# Fitting a minibinder to the helical surface of a nucleotide kinase

A surface that mixes aliphatic side chains with hydroxyl groups and a carboxylate poses a chemical problem: a binder must cover the nonpolar atoms without stranding polar groups away from water. The target here, a nucleotide kinase from Lactobacillaceae, presented such a surface to a 63-residue minibinder. Every structure and every reported effect rested on computation rather than measurement.

Target sequence: MTGLIVMEKTLYFIGGPMGAGKTAVSKVLLQQLPNAVMLDGDWCWVMDPFVVNEQTKTMVIGNIHHLLNAFIAEPDLKNIIFCWVMDEQTIIDTVLAGLTLENVALVNISLVPSVTKLTENITADVQNGIRTAEAIPAAIARLPKFAMVDSIKLDTTHLSPLEAAGKIRQLSTGR

Starting binder: MNPEILIILQAFALEYGFTEEQYEELLEALAEKLGVDFDKKPPLEVARAVDELVRTGKVKSNR

Structure prediction before any mutation:
């Protein structure tokens, strides 16, 4: 069986700090990859009131597992994109542990721009009313954590979302 | 120092591999470039100033 296993689907993990461009890069991948679907882990936290405890964390992880496994099982989907901060290996391991990955290739990427580029991105988001200024130090403080994560680090400092998505696609074709 | 700016400068120390001495040189160079109240400047202005000081050799990088 080993020589006959065909990777019918690819799962992309697109990690990185807030403001790194995960959503923009994921959307480009969604538009360019055939038979693609996208999940942003933050969509599973859209609730009012916003309640974070062990029970809601368990619920959110379970919902992520359910959605990703449903995408994996769907014959018409070939490329599954999951974007989330994922700055700790335990988060990545927890998501993977609940997935059925027998014929699924994983491409695990963290977007890691420079401090200045990340500051620039979040400053633009604040100016556009998308984030508060407190997001700048919050995201910057987490940037070093990606060095400890078992992912391919993509330096996006000088890359557009289109260029970053292109490099990610090259990794999935074995190169 | 403004804690938000301190976080940013500490991140630069990791990015560029600054020693304690190089970090102190950075603070002095920022004060010369932006004024002694540089920690009251917008974060992006401070960040760009750090990169310029490294690019021009005013502060050495160990990257």
């Amino acid at each position: 069986m080993t020589g006959l296993i065909v990777m019918e689907k690819t799962l992309y993990f697109i990690g990185g700090p807030m403001g790194a461009g995960k959503t923009a890069v994921s959307k480009v991948l969604l538009q360019q990859l055939p038979n693609a679907v996208m999940l942003d882990g933050d969509w599973c936290w859209v609730m009012d009131p916003f309640v974070v405890n062990e029970q809601t964390k368990t619920m959110v992880i379970g919902n992520i597992h359910h959605l990703l496994n449903a995408f994996i099982a769907e014959p018409d989907l070939k490329n599954i994109i999951f974007c989330w901060v994922m700055d700790e290996q335990t988060i990545i391991d927890t998501v993977l542990a609940g997935l059925t990955l027998e014929n699924v290739a994983l491409v695990n990427i963290s977007l890691v721009p420079s401090v200045t580029k990340l500051t620039e991105n979040i400053t633009a988001d604040v100016q556009n009313g998308i984030r508060t200024a407190e997001a700048i130090p919050a995201a910057i403080a987490r940037l070093p954590k990606f060095a400890m994560v078992d992912s391919i680090k993509l330096d996006t400092t000088h890359l557009s979302p289109l260029e970053a998505a292109g490099k990610i696609r090259q990794l999935s074709t074995g190169r | 120092m403004n804690p938000e700016i301190l976080i940013i400068l500490q991140a630069f120390a990791l990015e560029y591999g600054f020693t304690e001495e190089q970090y102190e040189e950075l603070l002095e160079a920022l004060a010369e470039k932006l004024g002694v109240d540089f920690d009251k400047k917008p974060p992006l202005e401070v960040a760009r100033a750090v990169d310029e000081l490294v690019r021009t050799g005013k502060v050495k990088s160990n990257r």

The binder's first helix lay against target residues Ser114, Val115, Pro137, Ile140, Ala141 and Pro144. Its third helix met Thr116, Thr119, Glu120, Thr123 and Ile136. Each mutant was made from, and compared with, the best design so far. All mutations were in the binder, and residues numbered above 100 belong to the target.

## I8W

Upon the I8W mutation, the complex was predicted to form far less readily. Ile8, in the first helix, had rested on target Ile140, whereas the tryptophan mutant could not be placed reliably. The indole was probably too bulky for this aliphatic contact.

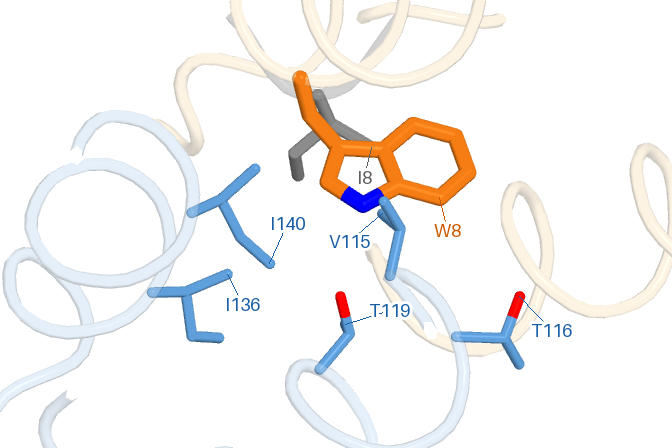
I8W overlaid on the earlier pose, with the old side chain gray, the new one orange and target residues, including Ile136 and Ile140, blue. These views use one predicted model apiece and draw its polar contacts as dashes; some don't hold up in repeat predictions, and the text doesn't count them.

## A11S

The binder bearing A11S was predicted to engage the target far less tightly. Ala11, in the first helix, had only grazed target Val115 and Ile140, yet serine left no dependable binding arrangement. Burying a hydroxyl beside these nonpolar groups may have been costly.

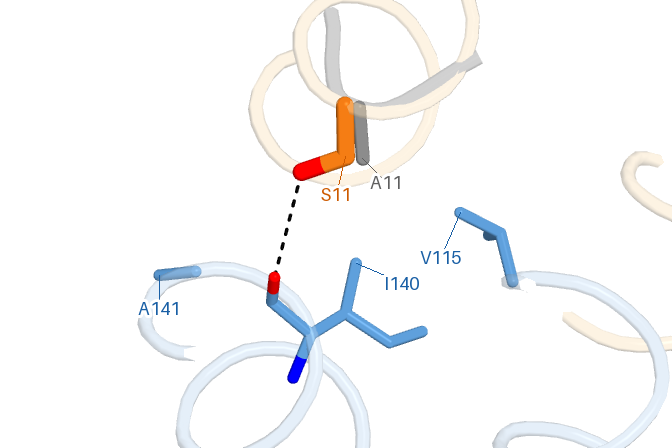
A11S beside target Val115, Ile140 and Ala141.

## I5M

I5M shifted predicted binding favorably, and this mutant became the best design so far. Neither isoleucine nor methionine at this first-helix position touched the target consistently, so the contacts did not explain the gain.

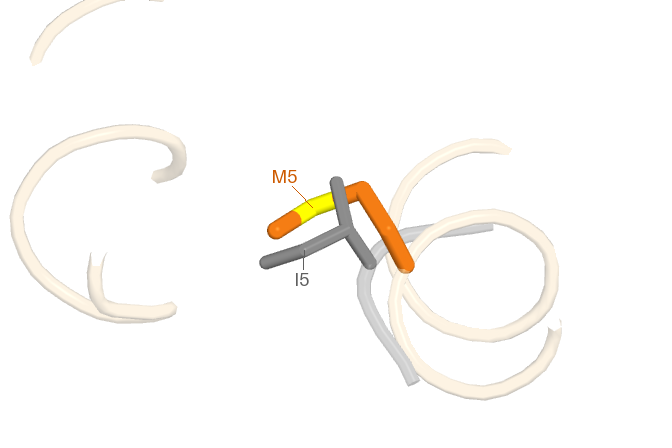
I5M, with no target residue near enough to be drawn.

## A47T

With A47T, the modelled complex formed about as readily as before. Ala47, in the third helix, lay against target Thr116 and hydrogen-bonded to it through the backbone. Threonine kept both interactions and also reached Thr119, but without evident benefit, so alanine was retained.

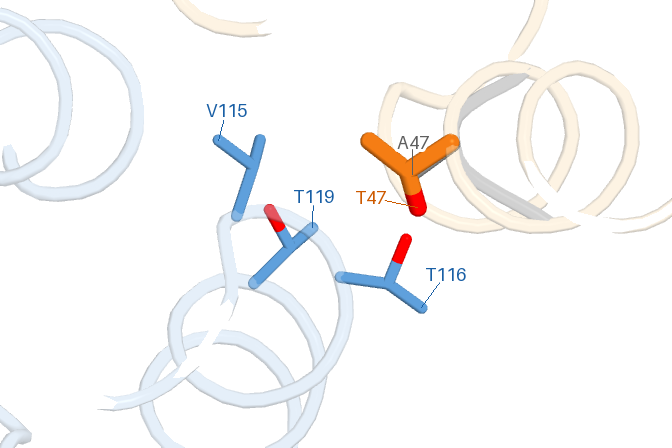
A47T beside target Val115, Thr116 and Thr119.

## F12R

The F12R mutant was expected to hold the target far less tightly than the best design so far. Phe12, in the first helix, had covered target Val115 and Thr116; with arginine, the binder's placement became uncertain. A flexible, charged side chain presumably made a poor substitute for the nonpolar ring.

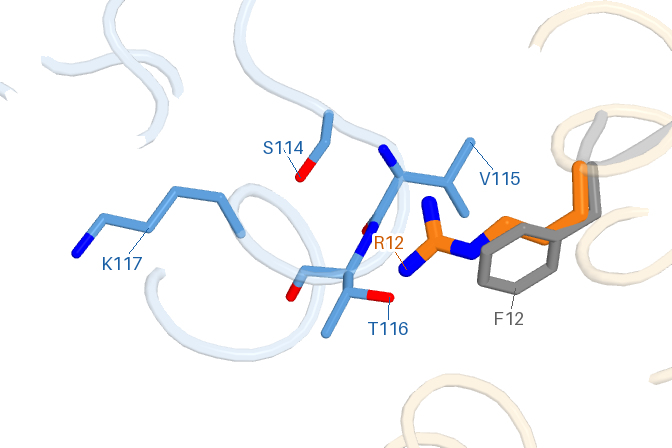
F12R overlaid on the earlier pose, near target Ser114, Val115, Thr116 and Lys117.

## L44H

L44H, placed in the best design so far, shifted computed binding sharply for the worse. Leu44, in the third helix, had spanned target Thr119, Glu120 and Thr123, but histidine kept only Thr123. The flat, polar ring apparently fitted their carbon atoms less well than branched leucine did.

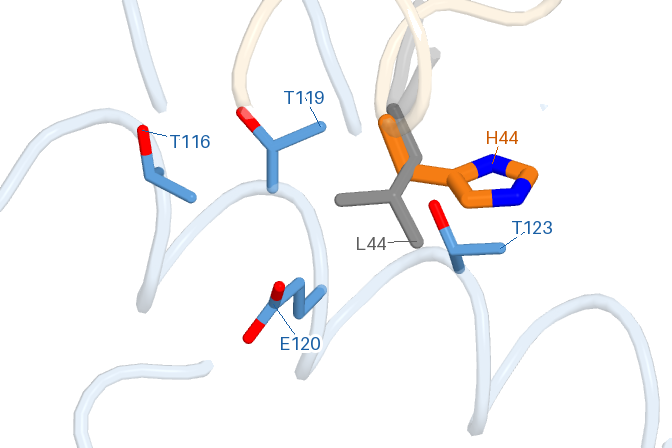
L44H beside target Thr119, Glu120 and Thr123.

## D51H

Upon the D51H mutation, the complex was predicted to form much less readily. Asp51, in the third helix, had hydrogen-bonded to target Thr116, which histidine scarcely reached. A carboxylate is a good acceptor for a threonine hydroxyl, and losing the bond probably accounted for the decline.

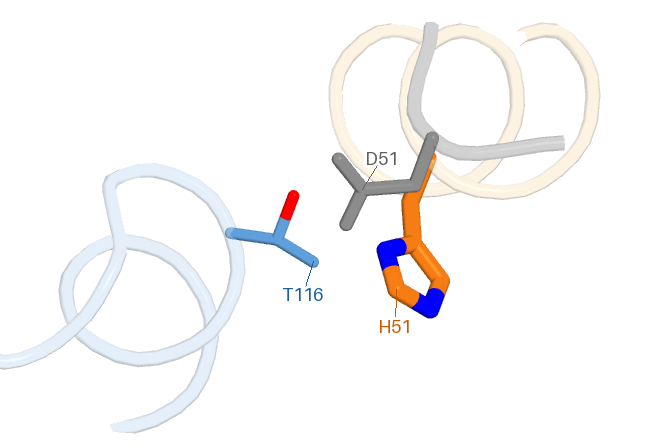
D51H beside target Thr116.

## A47I

The binder carrying A47I was computed to engage the target far less tightly. Alanine's packing and backbone hydrogen bond at target Thr116 gave way to an unsettled complex. Because threonine, also β-branched, had been tolerated, isoleucine's extra bulk was a likelier cause than its branching.

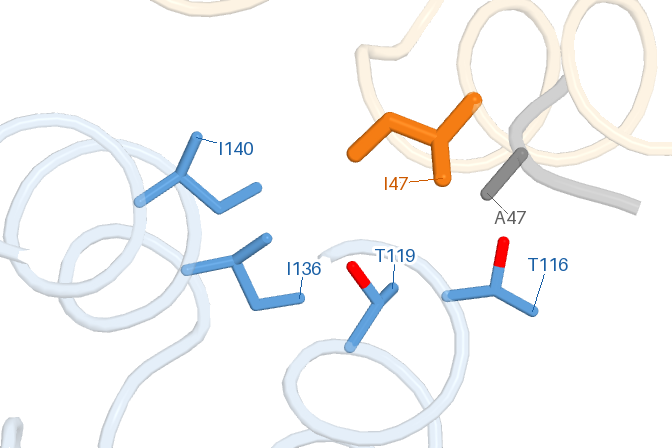
A47I among target Thr116, Thr119, Ile136 and Ile140.

## L44N

L44N caused a large unfavorable shift in predicted binding. Like histidine, asparagine kept target Thr123 but lost Thr119 and Glu120. Its shape roughly resembles that of leucine, which suggested that nonpolar character mattered here.

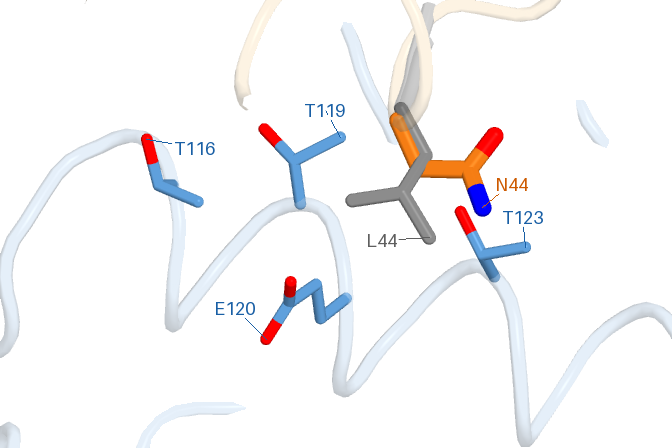
L44N beside target Thr119, Glu120 and Thr123.

## R48E

With R48E, the modelled complex formed less readily. Arg48, in the third helix, had made a salt bridge with target Glu120, whereas glutamate merely brushed Thr116. The reversal removed an attraction and may have added repulsion between the two carboxylates.

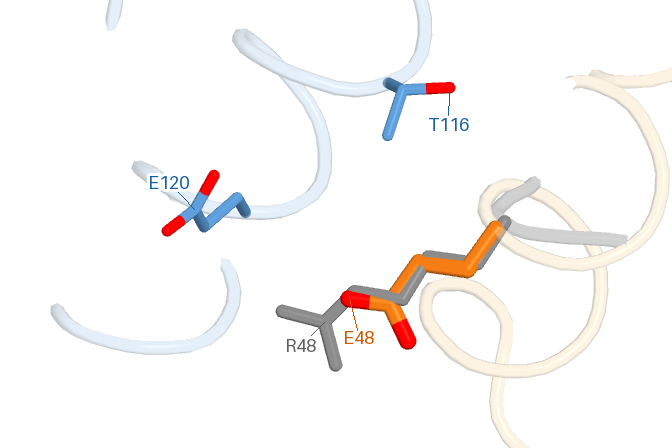
R48E beside target Thr116 and Glu120.

## L44K

The L44K mutant was predicted to grip the target far less tightly. Lysine kept leucine's contacts with target Glu120 and Thr123 but lost Thr119, while binder Arg48 gained packing against Glu120. A positive charge near the carboxylate apparently could not replace leucine's nonpolar fit.

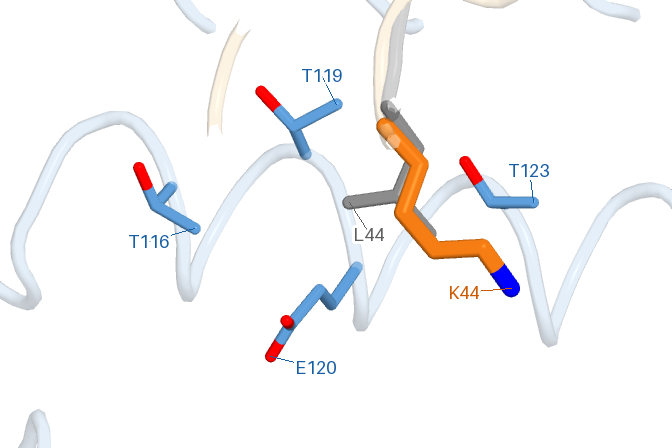
L44K beside target Thr119, Glu120 and Thr123.

## I8F

I8F, introduced into the best design so far, shifted predicted binding unfavorably. Phenylalanine kept target Ile140 and added Val115 and Thr119. However, binder Ile7 lost its contact with Pro137, and Ala47 lost its backbone hydrogen bond to Thr116. The larger ring may have gained its contacts by displacing both binding helices.

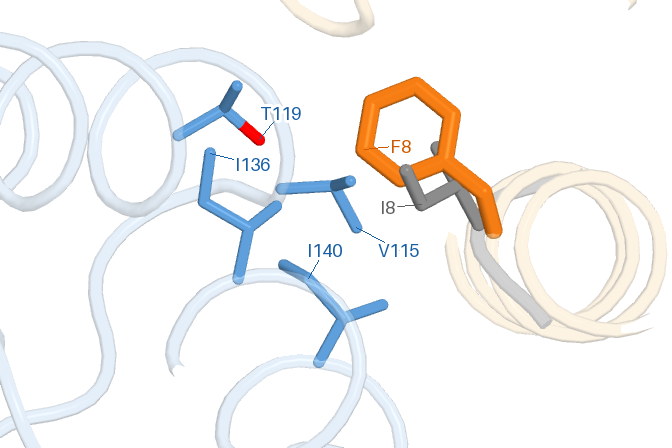
I8F among target Val115, Thr119, Ile136 and Ile140.

## A47N

Upon the A47N mutation, the complex was expected to form far less readily. Asparagine still touched target Thr116 and gained packing and a hydrogen bond with Thr119, but the backbone bond to Thr116 disappeared. Binder Pro43 also lost Ile136, and Leu44 lost Thr123, as though the larger residue had pried the third helix away.

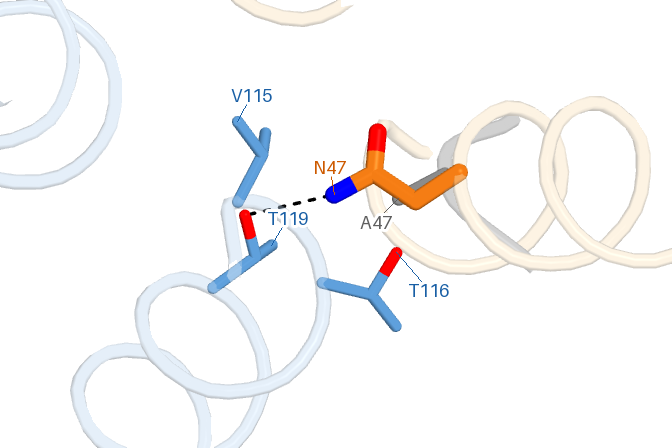
A47N beside target Val115, Thr116 and Thr119.

## A47Q

The binder bearing A47Q was predicted to engage the target much less tightly. Where alanine had sat close against target Thr116, glutamine yielded no trustworthy arrangement of the two proteins. Its longer side chain probably lacked room.

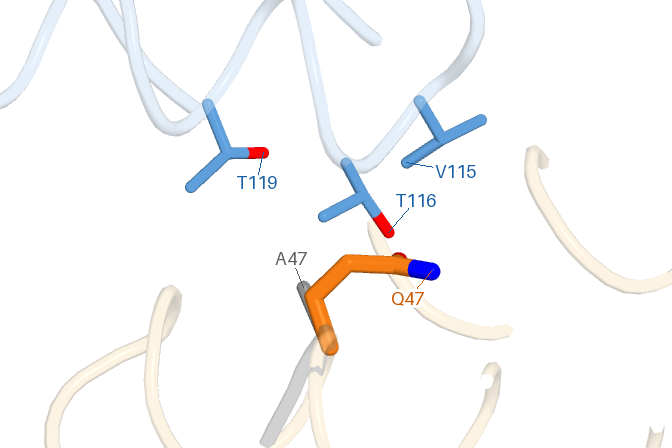
A47Q overlaid on the earlier pose, near target Val115, Thr116 and Thr119.

## E4N

E4N shifted computed binding favorably and was carried forward with I5M in the best design so far. Both glutamate and asparagine at this first-helix position rested against target Pro137. A neutral amide may have suited the nonpolar ring better than a charge did, although the unchanged contact left the cause open.

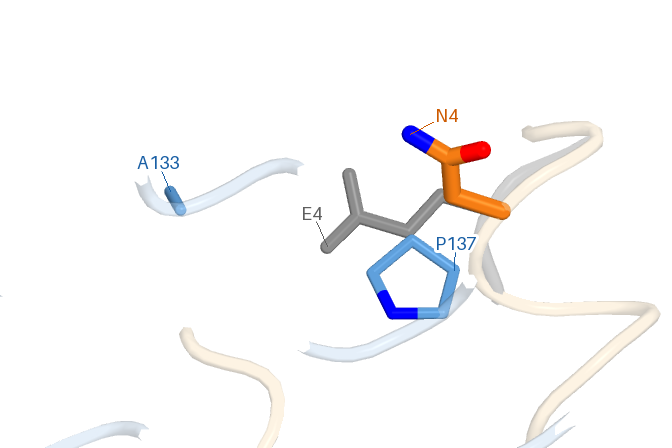
E4N beside target Ala133 and Pro137.

## L44Q

With L44Q, the modelled complex formed far less readily. Glutamine retained target Thr123 but gave up Thr119 and Glu120. New packing elsewhere, of binder Ala47 against Thr119 and Arg48 against Glu120, did not compensate. Again, a polar group seemed unable to do leucine's work.

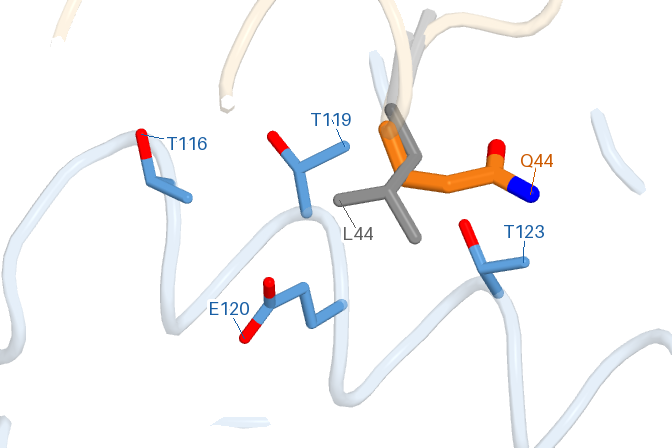
L44Q beside target Thr119, Glu120 and Thr123.

## A47L

The A47L mutant was expected to hold the target far less tightly than the best design so far. Alanine had nestled against target Thr116, but the leucine mutant found no well-defined position. Since polar and nonpolar residues larger than threonine had fared alike, size was the most plausible limit.

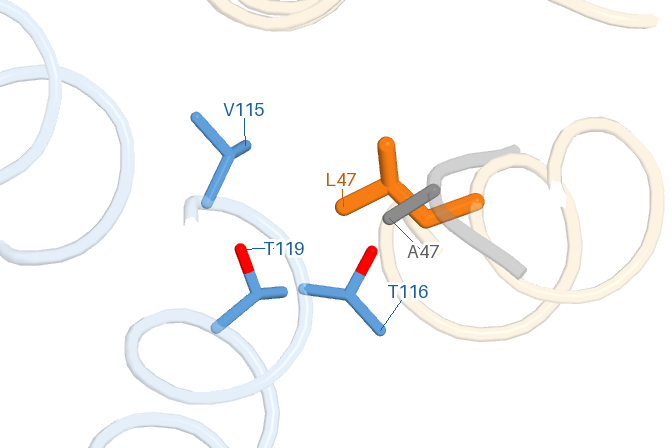
A47L beside target Val115, Thr116 and Thr119.

## P43G

P43G shifted predicted binding strongly for the worse. Pro43, in the third helix, had leaned on target Ile136, whereas glycine made only a glancing contact with Thr119. Removing the ring took away nonpolar surface and may also have loosened the backbone.

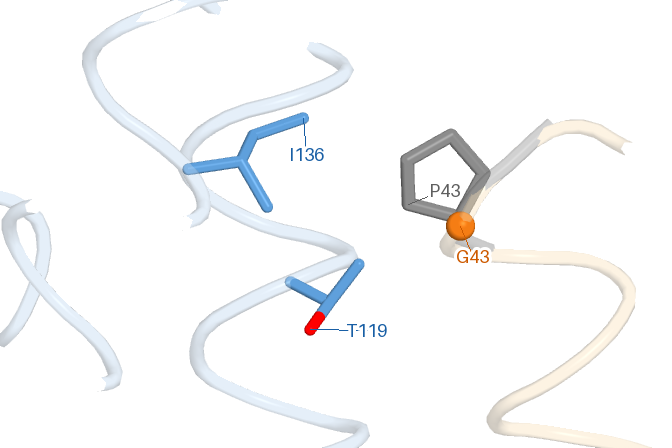
P43G beside target Thr119 and Ile136.

## The final design and what the target wants

The best design overall combined E4N and I5M, and its predicted binding was far better than that of the starting binder.

Final binder: MNPNMLIILQAFALEYGFTEEQYEELLEALAEKLGVDFDKKPPLEVARAVDELVRTGKVKSNR

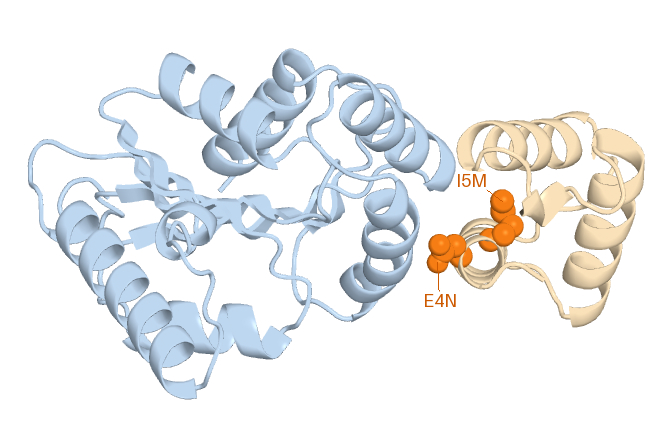
The final complex, with the target pale blue, the binder pale orange and the side chains changed by E4N and I5M as orange spheres.

On the first helix, the predictions favored nonpolar side chains of the appropriate size: Ile8 against target Ile140, a small Ala11 beside Val115 and Ile140, and an aromatic Phe12 over Val115. They also preferred a neutral Asn4 near target Pro137 and, for reasons the contacts did not reveal, Met5. Binder Ile7 against Pro137 and Ala141, Leu14 against Pro144, and Glu15 hydrogen-bonded to the Val115 backbone completed this face, but none was mutated, so their importance remained untested.

On the third helix, the predictions favored a rigid Pro43 against target Ile136, an aliphatic Leu44 across Thr119, Glu120 and Thr123, and a small residue at position 47, alanine or threonine, whose backbone could bond to Thr116. Polar side chains were favored where they had specific partners on the target, Arg48 with Glu120 and Asp51 with Thr116.

The changes to avoid, on this computed evidence, were aromatic rings at binder position 8, anything larger than threonine at 47, polar or charged replacements at 11, 12 and 44, glycine at 43, and loss of the polar pairings at 48 and 51. New local contacts did not improve predicted binding when they came at the expense of existing ones elsewhere in the interface.